# A minibinder against a bacterial cyclic nucleotide-binding domain

A phenylalanine on a loop was the only aromatic residue at the binding site of this bacterial cyclic nucleotide-binding domain-containing protein. The rest of the site combined largely aliphatic helical surfaces with scattered acidic and polar groups.

Target sequence: MSTNENQLPAQGFLASLADHEREALHRLGEELSFGEAEPVIQEGTSQDHLYVLLKGRCKVLQKHVAPAVTAWLEEGDSFGEVNLFDLEQQGASASVQGAENIVVWRIDRNSLNTFIASHPDASLRLVVGLATLLSKRLRSVNEHVKKMSVWTRS

Starting binder, 70 residues: MPVIEINDRRAARTVLYLLRKARVAARLSDSSSFRFAMSEERDEDDDTITVRLEWIDSNGRPVAEFILTL

The predicted pose of the binder on its target:
């Protein structure tokens, strides 16, 4: 287990947190290393962590979609956040694996709840940031479909 | 004031869970600068539930609104 080799990045849903708040959050989770092609999340399995990619790149893959790689994750990106609630209802909707050797930080739901209890103001800002990113992702998908429809009708 | 809409059921449930936890923690701390006004509305036709939450700062001003479809 590493000891604070990396800081949580002040980007994405973490952008509104102060340095000491990100340090406190970092201490409640753990850093893990994965090799190239080693799965961090496997599609269909139960998972209970929120992840942040600290170093390297990841691929997002889905078995029944062509092409199978549906997204790329870069340093500072988060993933797994949608599965934190009642993890036994559905498995992961996609696999996430390293495109190279990677380092991630992760936190489970109980440890995240500990942060919320001790840092309620920071947690509200964190959740606003998370909700904003999720809303933007959903809106972006809808706009892509719209643009495709317009172009195919010309 | 931004309005943050989430229509994906899994994403909305996650956000609602986290907002509720943060709201409880803020009440217990008594020193929080945040408050929420919250309401629920059920669609009679398809049983979807829309939860509206309004983030209110320490000056009583609305800062953001969440519209979560469950």
């Amino acid at each position: 287990m590493s000891t604070n080799e990396n800081q949580l990045p002040a980007q994405g849903f973490l952008a509104s947190l102060a340095d000491h708040e990100r340090e406190a959050l970092h201490r409640l989770g753990e850093e893990l290393s994965f090799g190239e092609a080693e799965p961090v999340i496997q599609e269909g399995t139960s998972q209970d962590h929120l992840y942040v990619l600290l170093k390297g790149r990841c691929k997002v893959l889905q078995k029944h979609v062509a092409p199978a790689v549906t997204a790329w994750l870069e340093e500072g990106d988060s993933f797994g956040e949608v599965n934190l609630f009642d993890l036994e209802q559905q498995g992961a909707s996609a696999s996430v694996q390293g495109a190279e050797n990677i380092v991630v930080w992760r936190i489970d739901r109980n440890s995240l709840n500990t942060f919320i209890a001790s840092h309620p103001d920071a947690s509200l800002r964190l959740v606003v940031g998370l909700a904003t990113l999720l809303s933007k992702r959903l809106r972006s998908v809808n706009e892509h479909v719209k643009k495709m429809s317009v172009w195919t009708r010309s | 004031m931004p309005v943050i809409e989430i229509n994906d059921r899994r994403a909305a449930r996650t956000v609602l869970y986290l907002l509720r936890k943060a709201r409880v923690a803020a009440r217990l701390s008594d020193s929080s600068s945040f408050r929420f006004a919250m309401s629920e509305e059920r669609d009679e036709d398809d049983d979807t539930i829309t939860v509206r939450l309004e983030w209110i700062d320490s000056n009583g001003r609305p800062v953001a609104e969440f519209i979560l479809t469950l």

All structures and effects on binding described here were computed, and none was measured. Each round was made from, and compared with, the current lead, initially the starting binder. Residues numbered up to 70 below are the binder's, and higher numbers are the target's.

## Round 1

Leucine 18, which rested on the target's Val127 from the binder's helix, was changed to lysine. The replacement was predicted to be severely damaging, and no reliable complex emerged. A charged amine was probably ill suited to this hydrocarbon patch.

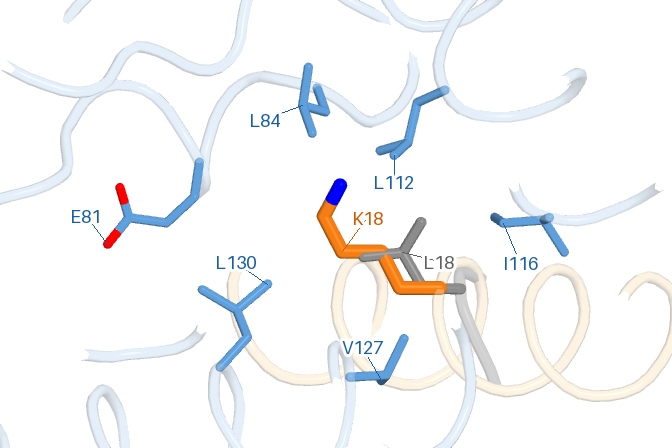
Leucine 18 to lysine, overlaid on the earlier pose near Ile116, Val127 and Leu130, with the old side chain gray, the new one orange and target residues blue. Each close-up shows one of several predicted models, with close polar atoms joined by dashes; only those that persist from model to model count as bonds in the text.

## Round 2

Leucine 19 to proline accompanied alanine 25 to phenylalanine and phenylalanine 66 to methionine. Leu19 had touched Val127, Ala25 had met Ile116 and Pro120, and Phe66 had covered Val128 and Ala131. The variant was a far poorer predicted binder, with an uncertain placement. Proline may have disrupted the helix, though it was not tested alone.

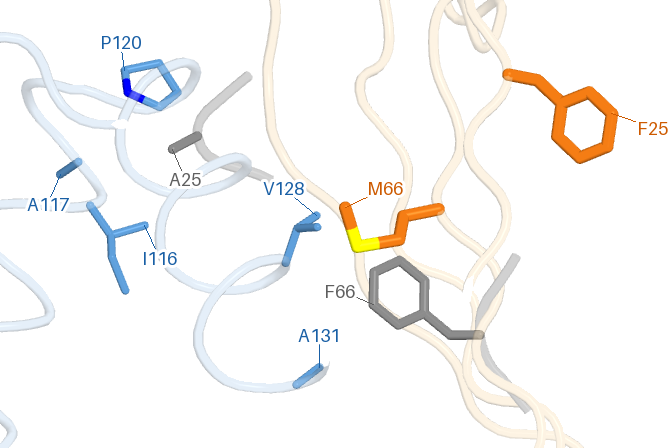
Alanine 25 to phenylalanine and phenylalanine 66 to methionine, overlaid on the earlier pose near Ile116, Pro120 and Val128.

## Round 3

This round changed isoleucine 4 to tyrosine, isoleucine 6 to valine and leucine 18 to proline. Both isoleucines had contacted Ala131, Ile6 also reaching Ser135 and Leu138, while Leu18 lay on Val127. Together they were expected to reduce affinity sharply. No dependable pose was found, perhaps because proline both removed leucine's packing and interrupted helical hydrogen bonding.

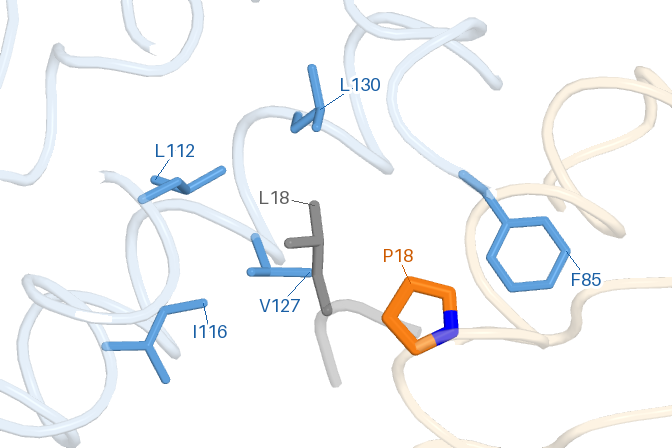
Leucine 18 to proline, overlaid on the earlier pose near Phe85 and Val127.

## Round 4

Isoleucine 6 to glutamine altered the contact with Ala131, Ser135 and Leu138, and arginine 10 to phenylalanine altered a hydrogen-bond donor to Asn83. The pair was predicted to be highly damaging and left the docking unresolved. Either a polar group on a nonpolar contact or the loss of the donor could have been responsible.

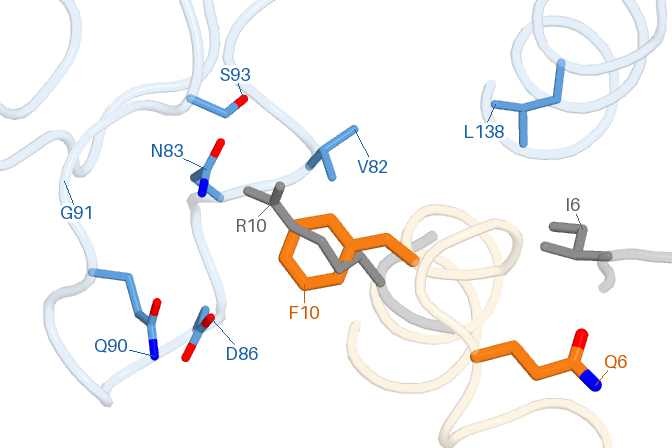
Arginine 10 to phenylalanine and isoleucine 6 to glutamine, near Asn83, Asp86 and Leu138.

## Round 5

The replacements were isoleucine 6 to valine, aspartate 8 to glutamate and phenylalanine 66 to tyrosine. Ile6 and Asp8 had shared Leu138, and Phe66 had touched Val128 and Ala131. Although conservative, they yielded a much poorer predicted binder. Without a trustworthy pose, contacts offered no explanation.

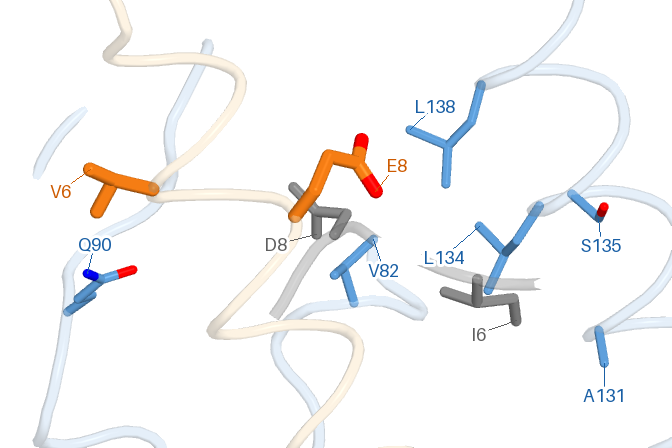
Aspartate 8 to glutamate and isoleucine 6 to valine, overlaid on the earlier pose near Ala131, Ser135 and Leu138.

## Round 6

Leucine 19, against Val127, became valine, and alanine 25, against Ile116 and Pro120, became histidine. This was expected to reduce affinity. Val19 still reached Val127, and His25 added Ala117, so lost contacts were not the evident cause. Valine's low helix propensity or histidine's bulk may have contributed.

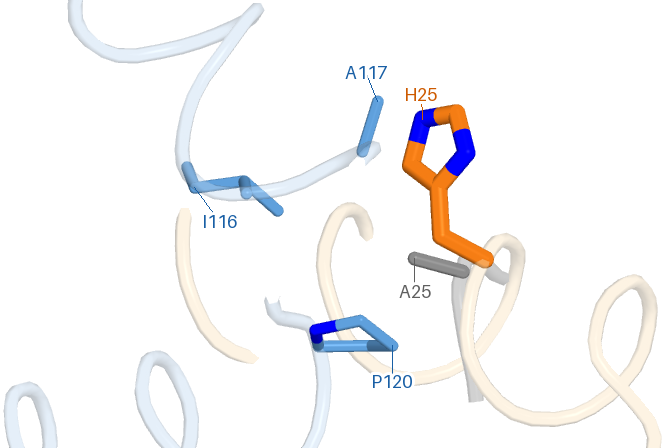
Alanine 25 to histidine, beside Ile116, Ala117 and Pro120.

## Round 7

Alanine 11, which only grazed Val82 and Leu134, was changed to glutamate. The replacement was predicted to be advantageous and entered the current lead. Glu11 packed against both residues, although Arg10 lost its hydrogen bond to Asn83. Glutamate's methylene groups probably filled space that alanine could not reach.

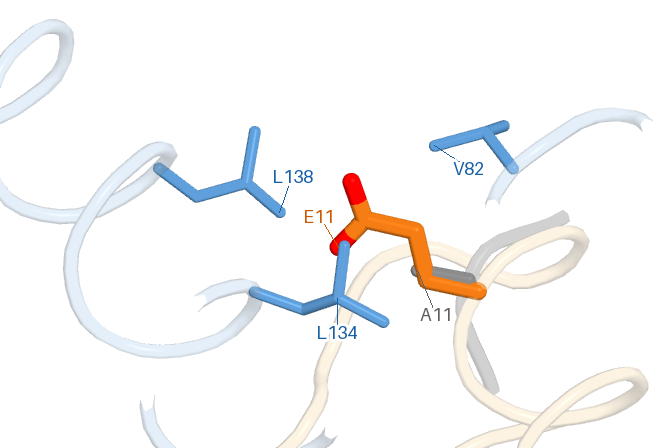
Alanine 11 to glutamate, near Val82, Leu134 and Leu138.

## Round 8

Glutamate 5 to arginine was combined with glutamate 11 to alanine and serine 29 to phenylalanine. Glu5 had bonded to Ser135 through its backbone, Glu11 had packed on Val82 and Leu134, and Ser29 had brushed Pro120. A far poorer predicted binder resulted.

Arg5 kept the backbone bond and Phe29 met Ser118 and Pro120, but Ala11 merely skimmed Leu134, and Ser32 and Ser33 lost their hydrogen bonds to Asp121. Undoing round 7 probably explained part of the decline.

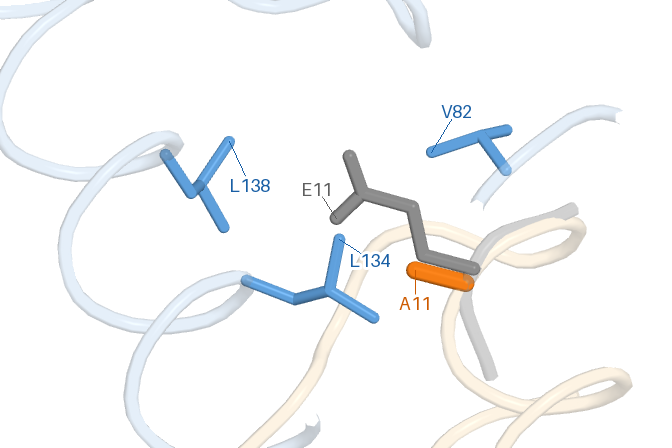
Glutamate 11 to alanine, near Val82 and Leu134.

## Round 9

Isoleucine 4 became valine, arginine 10 serine and lysine 21 tryptophan. Ile4 had touched Val128 and Ala131, and Lys21 had touched Ile116. In the current lead, Arg10 formed a salt bridge with Asp86 and hydrogen bonds to Gln90 and the Gly91 backbone. The set was expected to reduce affinity greatly, and gave no credible complex. Serine could hardly have sustained arginine's network, one of several possible causes.

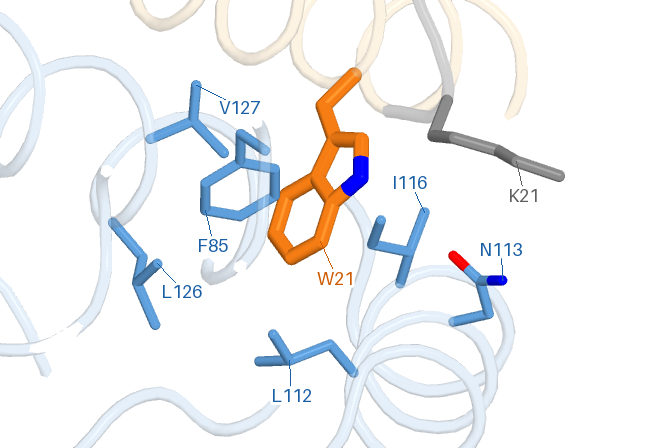
Lysine 21 to tryptophan, near Phe85, Asn113 and Ile116.

## Round 10

Leucine 19 to valine joined phenylalanine 34 to tyrosine and phenylalanine 66 to proline. Leu19 had contacted Val127, Phe34 had spanned Pro120, Asp121 and Leu124, and Phe66 had met Val128 and Ala131. These were predicted to be very damaging, with no secure pose. Proline possibly distorted its strand while removing an aromatic contact.

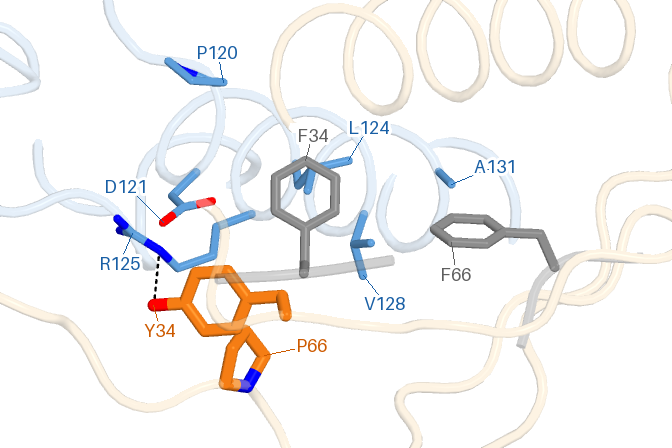
Phenylalanine 34 to tyrosine and phenylalanine 66 to proline, near Asp121, Leu124 and Val128.

## Round 11

Leucine 18, now touching Phe85 and Val127, was changed to proline, and lysine 21, on Ile116, to valine. The outcome was a much poorer predicted binder that could not be placed reliably. Every variant lacking Leu18 had fared badly, suggesting a need for a nonpolar, helix-compatible residue there.

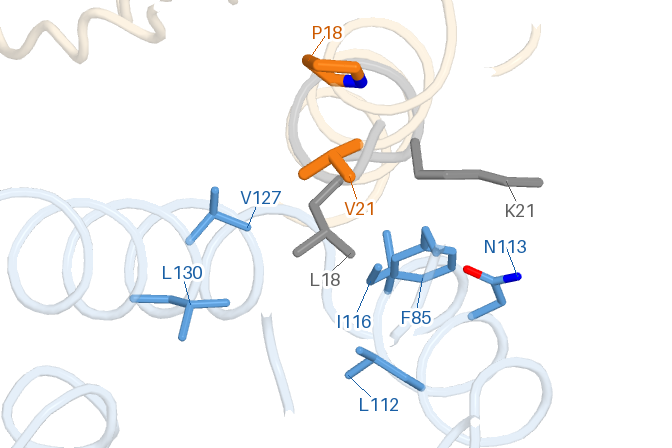
Leucine 18 to proline and lysine 21 to valine, overlaid on the earlier pose near Phe85, Ile116 and Val127.

## Round 12

Isoleucine 4 to threonine was paired with alanine 25 to phenylalanine. Ile4 had lain on Val128 and Ala131, and Ala25 on Ile116, Ala117 and Pro120. A steep reduction in affinity was expected, and the binding mode was uncertain. Threonine may have weakened nonpolar packing, or the ring may have crowded alanine's niche.

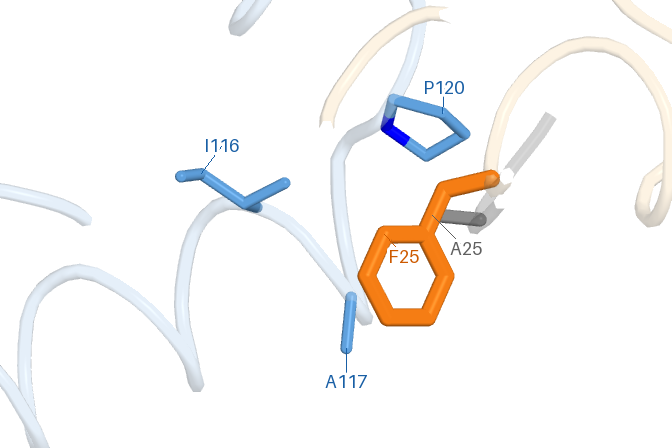
Alanine 25 to phenylalanine, beside Ile116, Ala117 and Pro120.

## Round 13

Tyrosine 17, which packed on Phe85 and hydrogen-bonded to Asn113, became tryptophan. This was predicted to be damaging. Trp17 touched both partners but made no hydrogen bond, while the Asp8 contact with Leu138 and the Ser32 bond to Asp121 disappeared. Tyrosine's hydroxyl apparently mattered more than a larger ring.

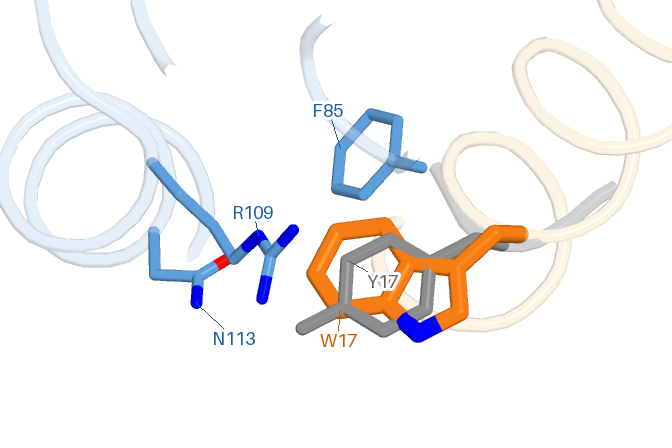
Tyrosine 17 to tryptophan, near Phe85, Arg109 and Asn113.

## Round 14

This variant carried alanine 25 to leucine, serine 31 to lysine and phenylalanine 66 to threonine. Ala25 had nestled against Ile116, Ala117 and Pro120, Ser31 had grazed Asp121, and Phe66 had covered Val128 and Ala131. It was a far poorer predicted binder, lacking a convincing pose. Crowding at 25 or lost packing at 66 was plausible, but neither was isolated.

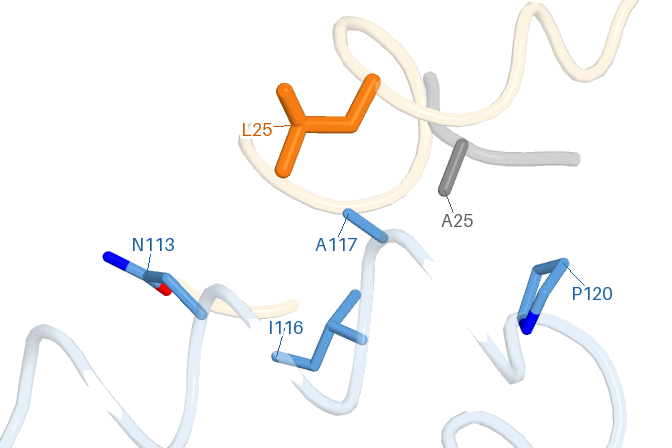
Alanine 25 to leucine, overlaid on the earlier pose near Ile116, Ala117 and Pro120.

## Round 15

Isoleucine 6, by now touching only Ala131, became leucine. Alanine 22, loosely adjacent to Ile116, Pro120, Ser123 and Leu124, became valine. The pair was expected to enhance affinity and was carried forward.

Leu6 extended to Leu134 and Ser135, and Val22 packed against Ile116, Ser123 and Leu124, although Glu5 lost its backbone bond to Ser135. Closer nonpolar fit at either position could have accounted for the gain.

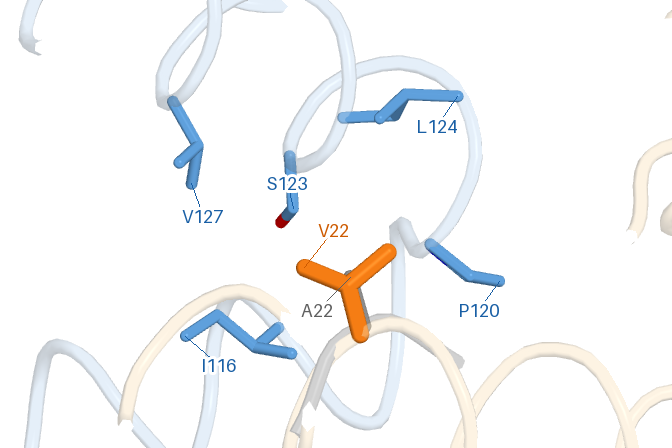
Alanine 22 to valine, among Ile116, Pro120, Ser123 and Leu124.

## Round 16

Methionine 38 to glutamate and leucine 53 to isoleucine, both without persistent target contacts, accompanied tryptophan 55 to alanine, where the ring had touched Leu124 and Val128. The variant was a better predicted binder and became the current lead.

Ala55 retained only Leu124, the other two stayed off the target, and Lys21 gained Asn113. The contacts did not clearly explain the benefit, which may have reflected repacking within the binder.

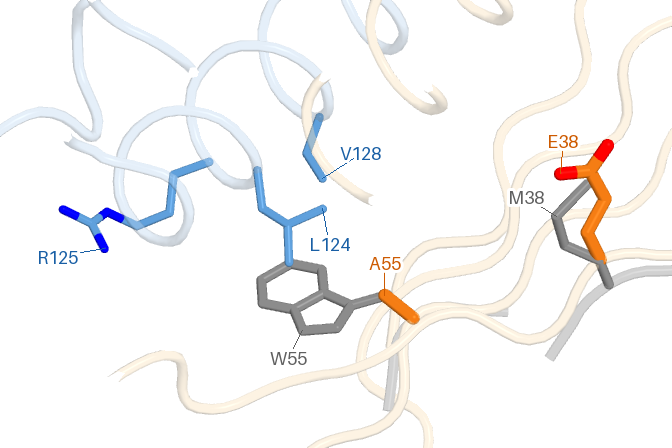
Tryptophan 55 to alanine and methionine 38 to glutamate, shown with Leu124, Arg125 and Val128.

## Round 17

Alanine 26, in glancing contact with Pro120, was changed to serine. The replacement was predicted to be tolerated, with essentially no change, and was not retained. Ser26 was equally peripheral, so its hydroxyl presumably had little to engage.

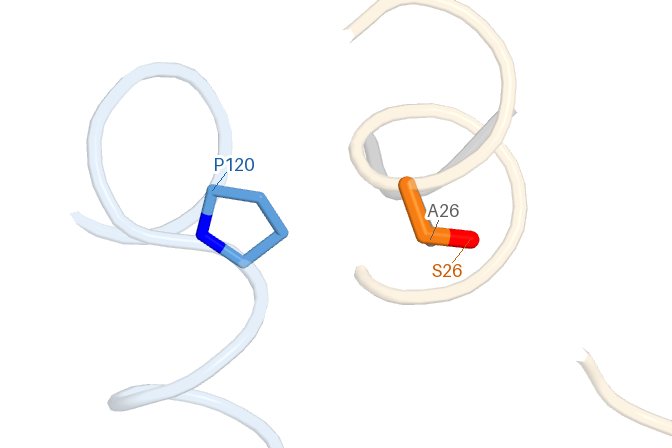
Alanine 26 to serine, near Pro120.

## Round 18

Arginine 13, salt-bridged to Glu88, became tyrosine. Predicted affinity stayed about level, and the current lead stood. Tyr13 gave up the bridge and only brushed Phe85, suggesting that this ion pair contributed little.

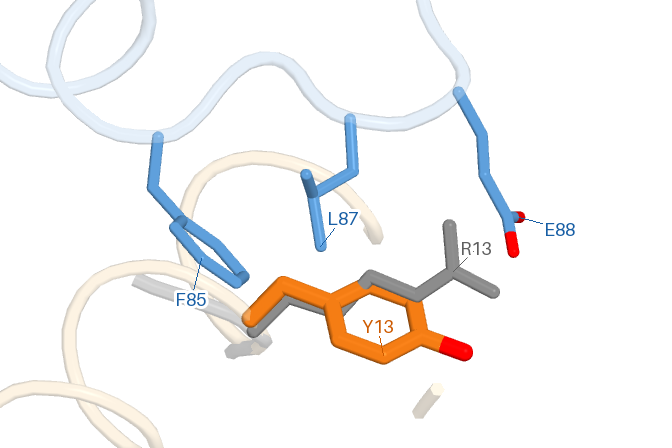
Arginine 13 to tyrosine, near Phe85, Leu87 and Glu88.

## Round 19

Leucine 19, on Val127, became tyrosine, and serine 31, at the fringe of Asp121, became methionine. The pair was expected to reduce affinity and was set aside.

Tyr19 scarcely touched Val127. Met31 reached Pro120 and Ala64 gained Val128, but Ile4 left Val128, and Ser32 and Ser33 lost their bonds to Asp121. The new packing apparently failed to offset these losses.

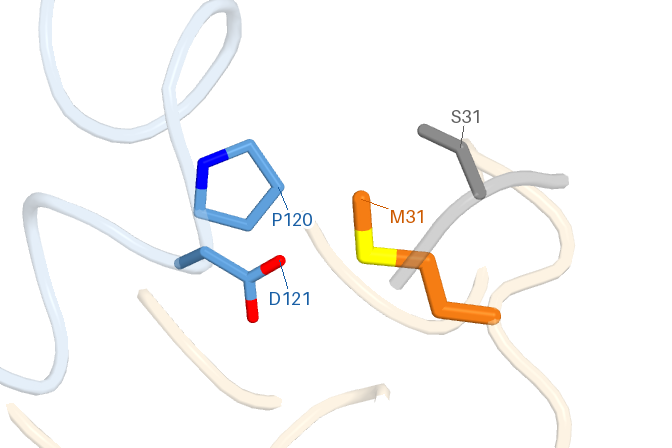
Serine 31 to methionine, near Pro120 and Asp121, with the earlier binder overlaid on the new pose.

## The resulting design

The best design came from round 16 and carried Leu6, Glu11, Val22, Glu38, Ile53 and Ala55. It was a far better predicted binder than the start, with a confidently modelled interface.

Final sequence: MPVIELNDRREARTVLYLLRKVRVAARLSDSSSFRFAESEERDEDDDTITVRIEAIDSNGRPVAEFILTL

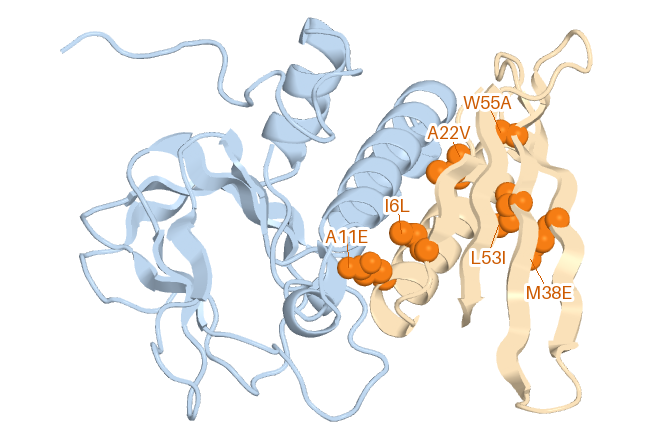
The final complex, with the target pale blue, the binder pale orange and side chains differing from the start as orange spheres.

## What the target wanted

The predictions favored close nonpolar packing along the target's helices: Leu18 and Leu19 on Val127, Val22 and Phe34 on Leu124, and Ile4, Leu6 and Phe66 around Ala131. Position 11 benefited from a side chain long enough to reach Leu134, whereas tryptophan was dispensable at 55.

At the margins, they favored Tyr17, which combined a ring for Phe85 with a hydroxyl for Asn113. The better designs also kept Arg10 paired with Asp86, and Ser32 and Ser33 bonded to Asp121. Positions 13 and 26 each accepted the one alternative tried.

The clearest things to avoid were lysine at 18 and tryptophan at 17. Prolines in the helix or at 66, bulky residues at 25, and any departure from Ile4, Leu19 or Phe66 were also disfavored, although these were only ever tested in combination with other replacements.